Biochemist: The target is the iron-sulfur cluster assembly protein CyaY from Betaproteobacteria: MLPDNLSMRAASPAGVVPVPISMNDRDFLLASQTVLDTVRDAFDDSGLGDALLTGNVLTLEFDDGSQIIVNRHEASQEVWVAARAGGFHFRQQDGVWRDTRDQAELMERLAGLISGQAGERFSF

The starting binder is this nanobody, numbered sequentially along its chain: QLQLVESGGGLVQAGGSLRLSCTASGSADTMGWFRQGPGKEREFVAVIWVREGDAYYVDSVKGRFTISRDNAKNTLYLQMNSLKSEDTAVYYCAAQSYTENEFAYWGKGTRVTVSS

Predicted complex (target, then binder):
């Protein structure tokens, strides 16, 4: 796993093979991008507000001006969610995104958070 | 269990600045500032993941508000610049411990009034 630290190393001698992105790193990037894209598209289709995805940060804005923020955090390899109810971290476990504290599935938790903040039912 | 005490609220003219403080009696995993304006529900303003230092803001305050933390003093700050009348609210400090998924600990709030 590659750290998200900004430290640079001195240039290596000719012939040093670059360290490739690991399969876990590639899996995280693909899986987390899928989460952000899926949530953005579903929220936009719902009519409950506006979604804006910029880099690693997805912002869901509701009609009352409140927001949910969904962030891909590369250094921890987690998806982070900030919502009215709290701050949440999700990590992949056996191909499923699980809350690091209570093991709730990411898309189920997000649907509940969105529904609560919208005051209307939302499902993916 | 975890106690949070806010300070720094007051009356300020539009365009002015205030710095809110929240002193915590112990360690938290995630902390944030919330506000409740007249006739509105409480909304999150900014959140910080304490260990990582990452912070996120609602769009209406981006570029104007900065959340930060002094770990030695167990104190959370909200620097509020370029204040607008719509920022008028009671501001609350909130925290989660490492074992809780929701903001379980809340201060009593500090009132900010922004006048034209």
């Amino acid at each position: 796993m590659l750290p998200d630290n900004l430290s640079m190393r001195a240039a290596s001698p000719a012939g040093v093979v670059p360290v490739p992105i690991s399969m876990n790193d590639r899996d995280f990037l693909l899986a987390s991008q899928t989460v952000l894209d899926t949530v953005r598209d579903a929220f936009d289709d719902s009519g409950l507000g506006d979604a804006l995805l910029t880099g690693n940060v997805l912002t869901l804005e509701f009609d009352d001006g409140s927001q949910i923020i969904v962030n891909r955090h590369e250094a921890s390899q987690e998806v982070w969610v900030a919502a009215r109810a709290g701050g949440f971290h999700f990590r992949q476990q056996d191909g499923v995104w699980r809350d690091t504290r209570d093991q709730a599935e990411l898309m189920e938790r997000l649907a509940g958070l969105i529904s609560g903040q919208a005051g209307e039912r939302f499902s993916f | 269990q975890l106690q949070l005490v806010e300070s720094g609220g007051g009356l300020v003219q539009a365009g002015g600045s205030l710095r809110l403080s929240c002193t915590a009696s112990g360690s938290a995993d995630t902390m944030g500032w919330f506000r409740q304006g007249p006739g509105k529900e409480r909304e999150f303003v900014a959140v910080i993941w304490v260990r990582e230092g990452d912070a996120y803001y609602v769009d209406s305050v981006k570029g104007r508000f900065t959340i930060s933390r002094d770990n030695a003093k167990n104190t959370l700050y909200l620097q509020m610049n370029s204040l607008k009348s719509e920022d008028t609210a009671v501001y609350y400090c909130a925290a989660q411990s490492y074992t809780e998924n929701e903001f379980a600990y809340w201060g009593k709030g500090t009132r900010v009034t922004v006048s034209s």

Structural biologist: All the structures and binding changes here are computed, not measured.

Biochemist: The binder's S97 only grazes the target's R101. With S97G, is binding tightened or loosened?

Structural biologist: Seemingly neither, in the prediction. Glycine grazes R101 too, so the serine side chain probably adds little. The swap is not kept.

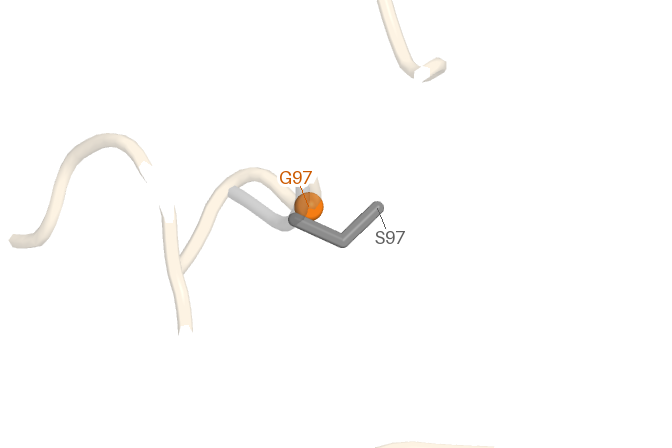
S97G, with the old side chain gray and the new orange; target residues, where drawn in these close-ups, are blue. Here and below, any dashes link polar atoms that lie close in one sampled model; the text goes by what most predictions agree on, which may be fewer bonds.

Biochemist: The backbone of binder Y98 hydrogen-bonds to target R101. What does Y98Q do to affinity?

Structural biologist: Predicted affinity holds steady. Glutamine hardly meets R101, suggesting that neither that bond nor the ring matters much. The starting design stays.

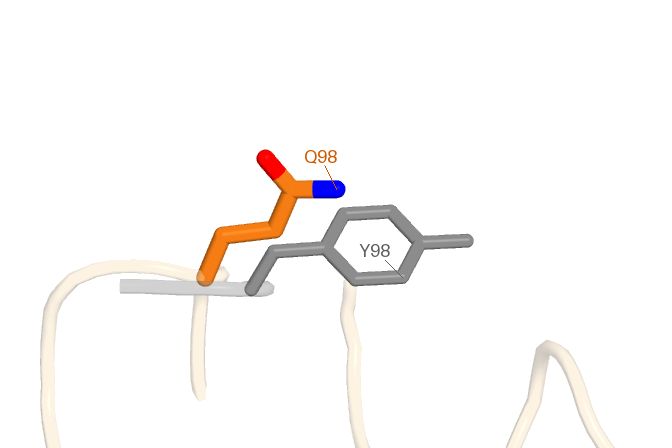
The binder's Y98Q swap.

Biochemist: Binder W49 rests against target W80 and H89, hydrogen-bonding to the latter. Will W49F let the binder engage more strongly?

Structural biologist: Yes, more strongly, as modelled. Phenylalanine gives up the hydrogen bond but touches both residues and also target G87. The smaller ring may sit better there. This becomes the best design so far.

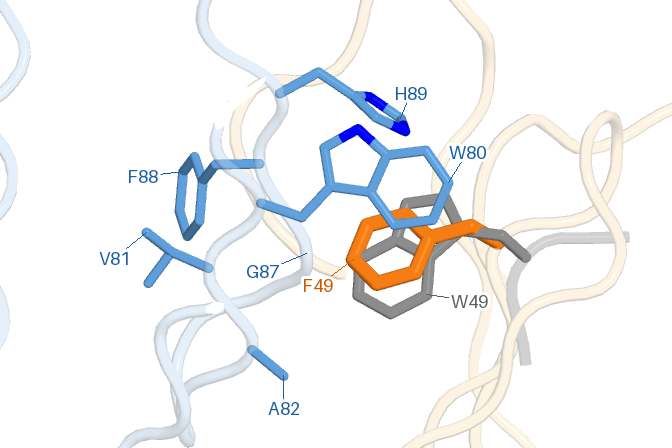
W49F among target W80, G87, F88 and H89.

Biochemist: Binder R51 has no steady contact with the target. Does R51F tighten or loosen binding?

Structural biologist: It is predicted to loosen it. Phenylalanine finds no partner either, and binder D59 stops packing against target Q67. The contacts offer no clear cause.

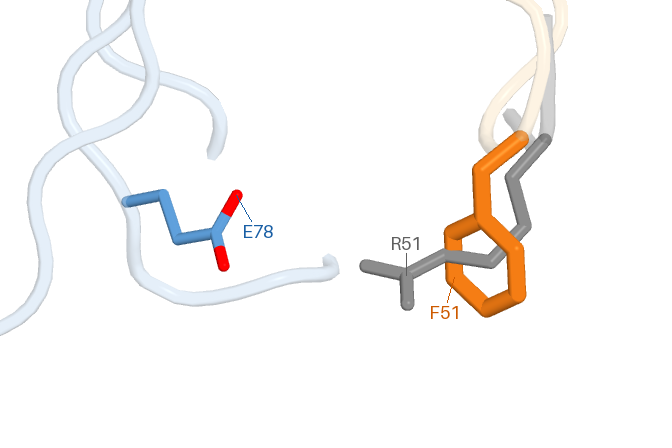
R51F with target E78.

Biochemist: Binder D29 forms a salt bridge with target R101. How does D29Y affect affinity?

Structural biologist: It raises predicted affinity greatly. Tyrosine lies against target H89 and R101 and hydrogen-bonds to H89's side chain and backbone. Binder T30, F49 and E52 gain contacts with target G87, F88 and H89, respectively, though some packing elsewhere is lost. Anchoring this strand apparently outweighs the salt bridge. The swap is carried forward.

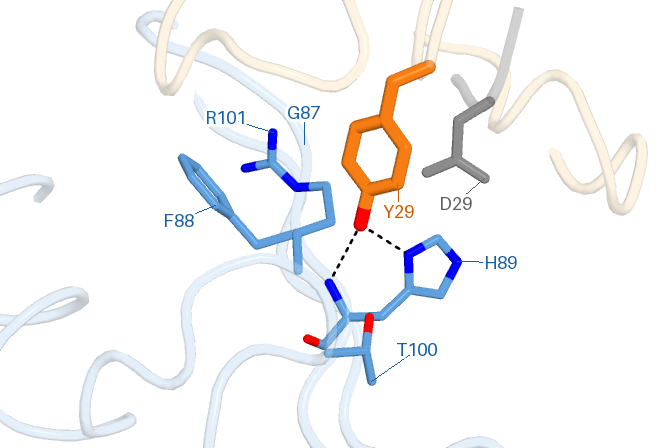
D29Y with target G87, F88, H89 and R101.

Biochemist: Binder Y56 touches target I69, N71, W80 and A82, and hydrogen-bonds to N71. Will Y56W strengthen engagement?

Structural biologist: No, it is expected to weaken it. Of those contacts, tryptophan keeps only the packing with I69 and N71. The bulkier ring, lacking a hydroxyl, probably fits less well.

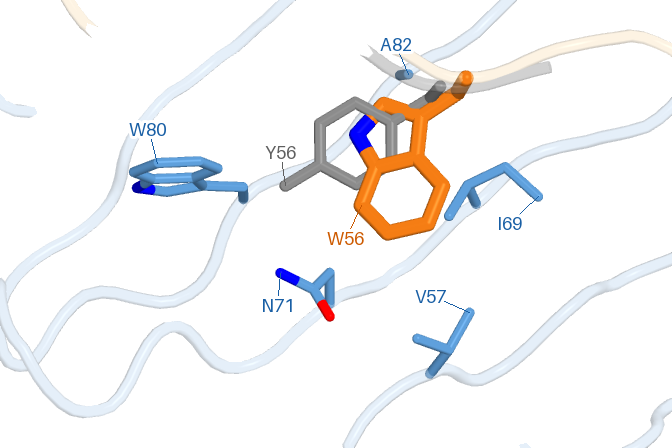
Y56W with target I69, N71, W80 and A82.

Biochemist: Binder Y29 holds target H89 and leans on R101. With Y29L, is binding tighter or looser?

Structural biologist: Much looser, by the prediction, with no reliable placement on the target. Leucine has neither ring nor hydroxyl, so hydrophobicity alone seems insufficient here.

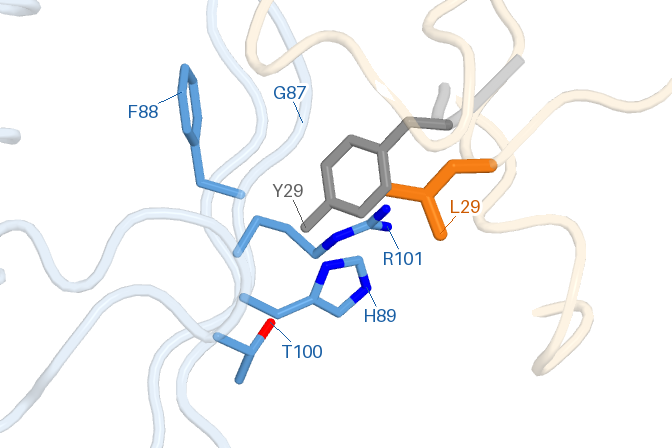
Y29L with target F88, H89 and R101.

Biochemist: Binder Q96 hydrogen-bonds to the backbone of target G87. What does Q96A do to affinity?

Structural biologist: Computed affinity falls sharply, and the binder's position becomes uncertain. Glycine leaves its backbone accessible to a polar partner, and alanine's methyl group presumably cannot fill that role.

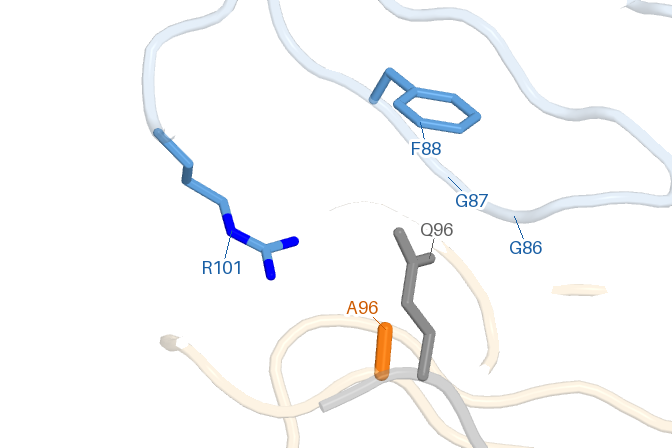
Q96A with target G86, G87 and F88.

Biochemist: Binder D54 hydrogen-bonds to target H73 and touches W80. Will D54Y give a stronger hold?

Structural biologist: Yes, a stronger one is predicted. Tyrosine packs against both target rings, while binder Y56 now makes the hydrogen bond to H73. An aromatic face likely suits this patch better than a small charged group. This variant is now the best design so far.

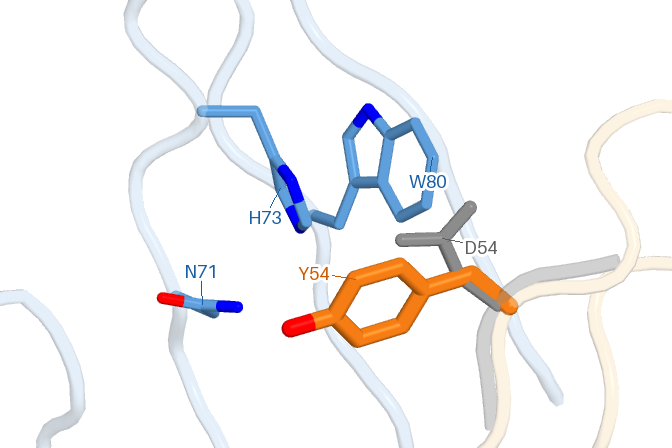
D54Y with target N71, H73 and W80.

Biochemist: Binder Y56 now bonds to target N71 and H73 while touching I69, W80 and A82. Does Y56S tighten or loosen binding?

Structural biologist: It loosens modelled binding greatly. Serine still touches I69 and bonds to N71 but loses the rest, and binder E52 lets go of target H89. A hydroxyl apparently needs the ring's reach and surface behind it.

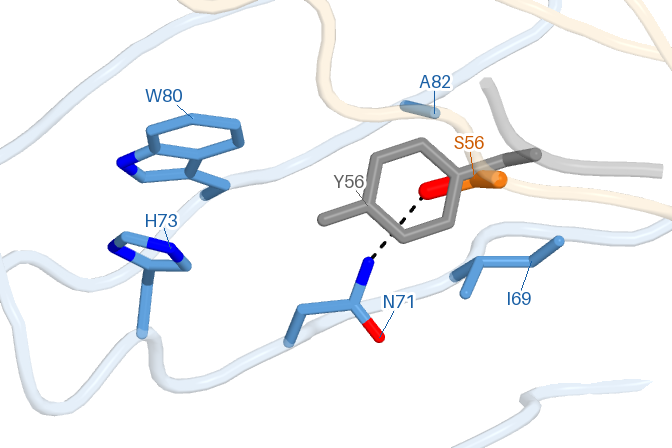
Y56S with target I69, N71, H73, W80 and A82.

Biochemist: Binder F49 sits against target W80, G87, F88 and H89. What happens to affinity with F49S?

Structural biologist: It drops steeply in the prediction. Serine reaches only W80, and surrounding contacts rearrange, with binder Y56 trading its bond to target N71 for one to Q67. The ring probably fills a space that keeps its neighbors aligned.

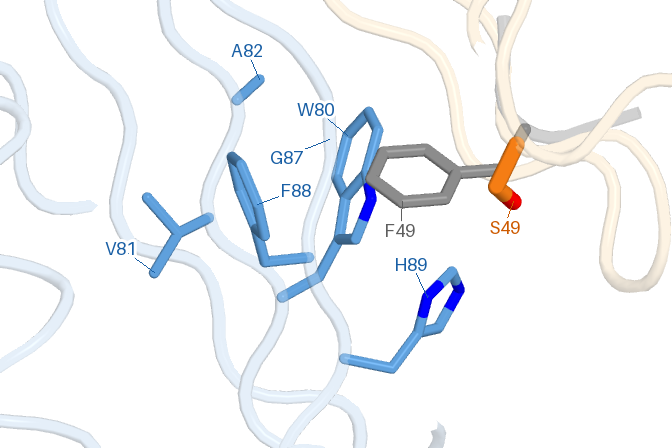
F49S with target W80, G87, F88 and H89.

Biochemist: Will F49H, replacing the same ring against the same target residues, let the binder engage more strongly?

Structural biologist: No, far less strongly, as computed, and no dependable binding arrangement emerges. Histidine is aromatic but smaller and more polar. Taken with tryptophan and serine, this suggests a preference for a hydrophobic ring of phenylalanine's size.

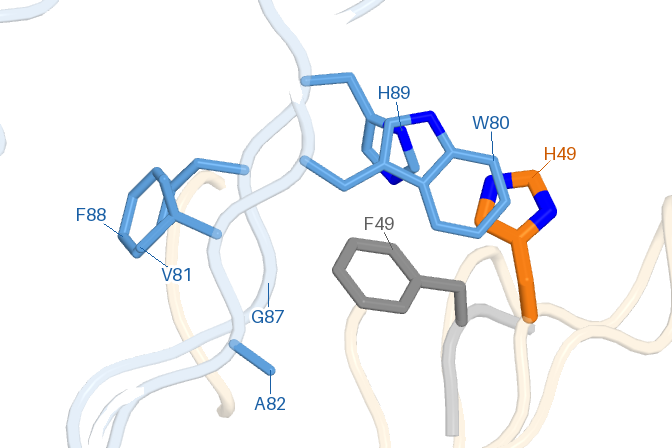
F49H with target W80, G87, F88 and H89.

Biochemist: Binder E100 hydrogen-bonds through its backbone to target R101. With E100Y, is binding tightened or loosened?

Structural biologist: Greatly loosened, by the look of the prediction. That bond survives, and binder S97 adds another to R101, so the contacts don't explain it. Losing a negative charge near the arginine is one possibility.

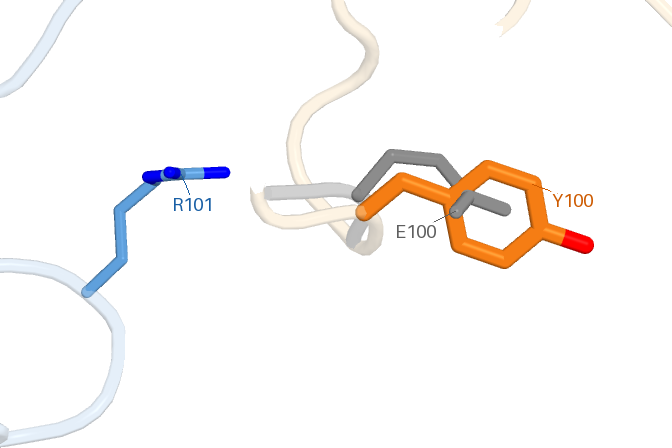
E100Y with target R101.

Biochemist: Binder Y54 lies against target H73 and W80. What does Y54N do to affinity?

Structural biologist: It lowers the expected affinity. Asparagine keeps only W80, and binder Y56 loses its bond to H73. Like aspartate, it seems too small to cover both rings.

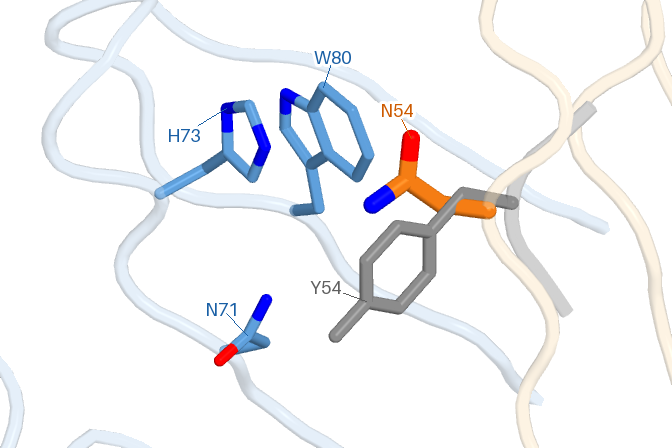
Y54N with target N71, H73 and W80.

Biochemist: Binder T99 just brushes target R101. Will T99Y strengthen engagement?

Structural biologist: No, the modelled engagement is weaker. Tyrosine also just brushes R101, while binder Y98 gains packing against it. Those contacts leave the decline unexplained.

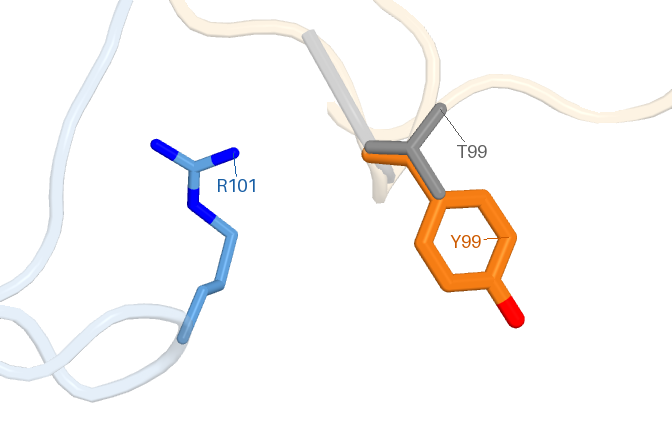
T99Y with target R101.

Biochemist: Binder E52 touches target W80 and H89 and bonds to H89, but lies near the like-charged target E78. Does E52L tighten or loosen binding?

Structural biologist: Predicted binding is far looser, with no trustworthy fit. Leucine removes the charge but cannot make the hydrogen bond, which may matter more than any repulsion.

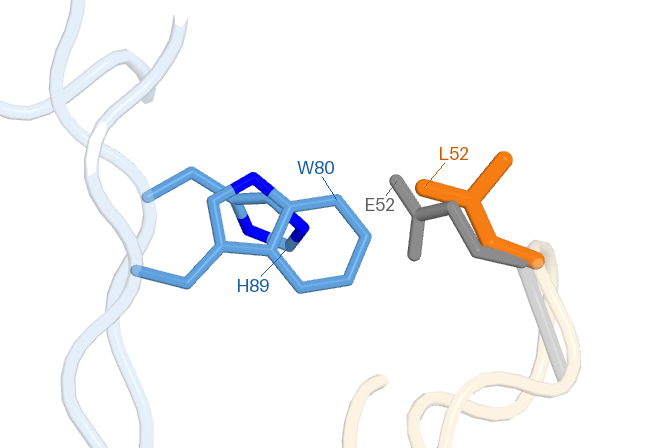
E52L laid onto the earlier design's pose, with target W80 and H89.

Biochemist: Binder R51 still lacks a steady target partner. How does R51H affect affinity?

Structural biologist: It lowers computed affinity. Histidine makes no lasting contact either. As with phenylalanine, the cause may be indirect, perhaps loop shape or overall charge.

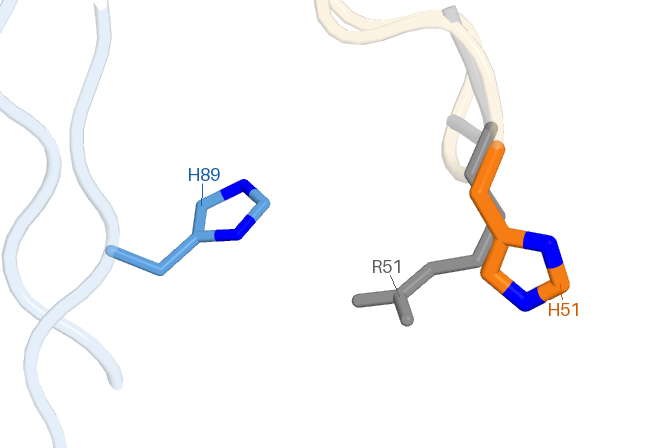
R51H with target H89.

Biochemist: Binder Q96 rests on target G86 and bonds to G87's backbone. Will Q96Y let the binder engage more strongly?

Structural biologist: No, much less strongly, in the prediction, and the binder cannot be placed with confidence. Since alanine also fares badly, glutamine's particular reach and amide probably matter.

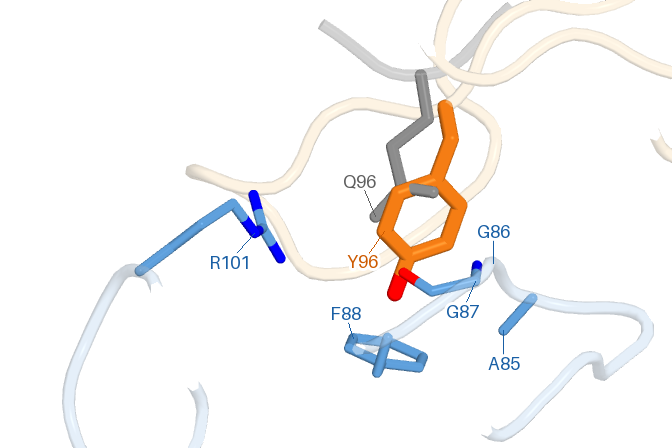
Q96Y laid onto the earlier design's pose, with target G86, G87 and F88.

Biochemist: Which design is best overall?

Structural biologist: The one carrying W49F, D29Y and D54Y, with a confidently modelled interface and far better predicted binding than the start: QLQLVESGGGLVQAGGSLRLSCTASGSAYTMGWFRQGPGKEREFVAVIFVREGYAYYVDSVKGRFTISRDNAKNTLYLQMNSLKSEDTAVYYCAAQSYTENEFAYWGKGTRVTVSS

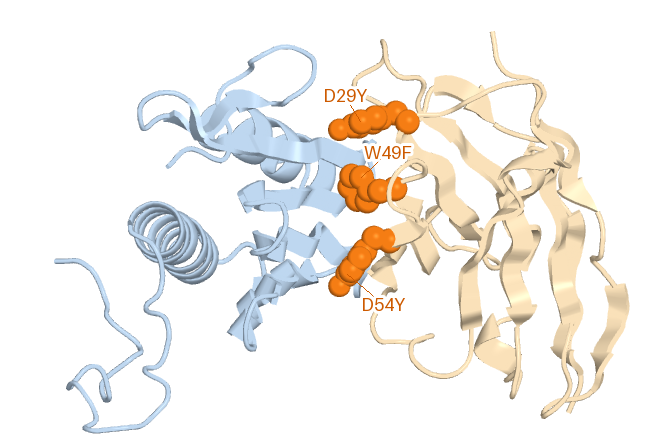
The final complex, with the target pale blue, the binder pale orange and the changed side chains as orange spheres.

Biochemist: So what does this target want from a binder?

Structural biologist: The predictions favor well-fitted aromatic rings across its strands: binder Y29 against target H89 and R101, F49 against target W80 and G87 through H89, Y54 against target H73 and W80, and Y56 spanning target I69, N71, H73, W80 and A82.

They also favor keeping polar partners around those rings: binder Q96 for target G87's backbone, E52 for target H89, and E100 near target R101. Binder E41's salt bridge to target R84 and binder F103's backbone bond to target A85 are part of the modelled interface too, though no variant tests them.

They disfavor trading those rings for smaller side chains, using tryptophan at binder positions 49 or 56, and replacing the polar partners with hydrophobic or aromatic residues. Nor do rings help everywhere: at binder positions 51 and 99, which make little or no target contact, they lower predicted affinity.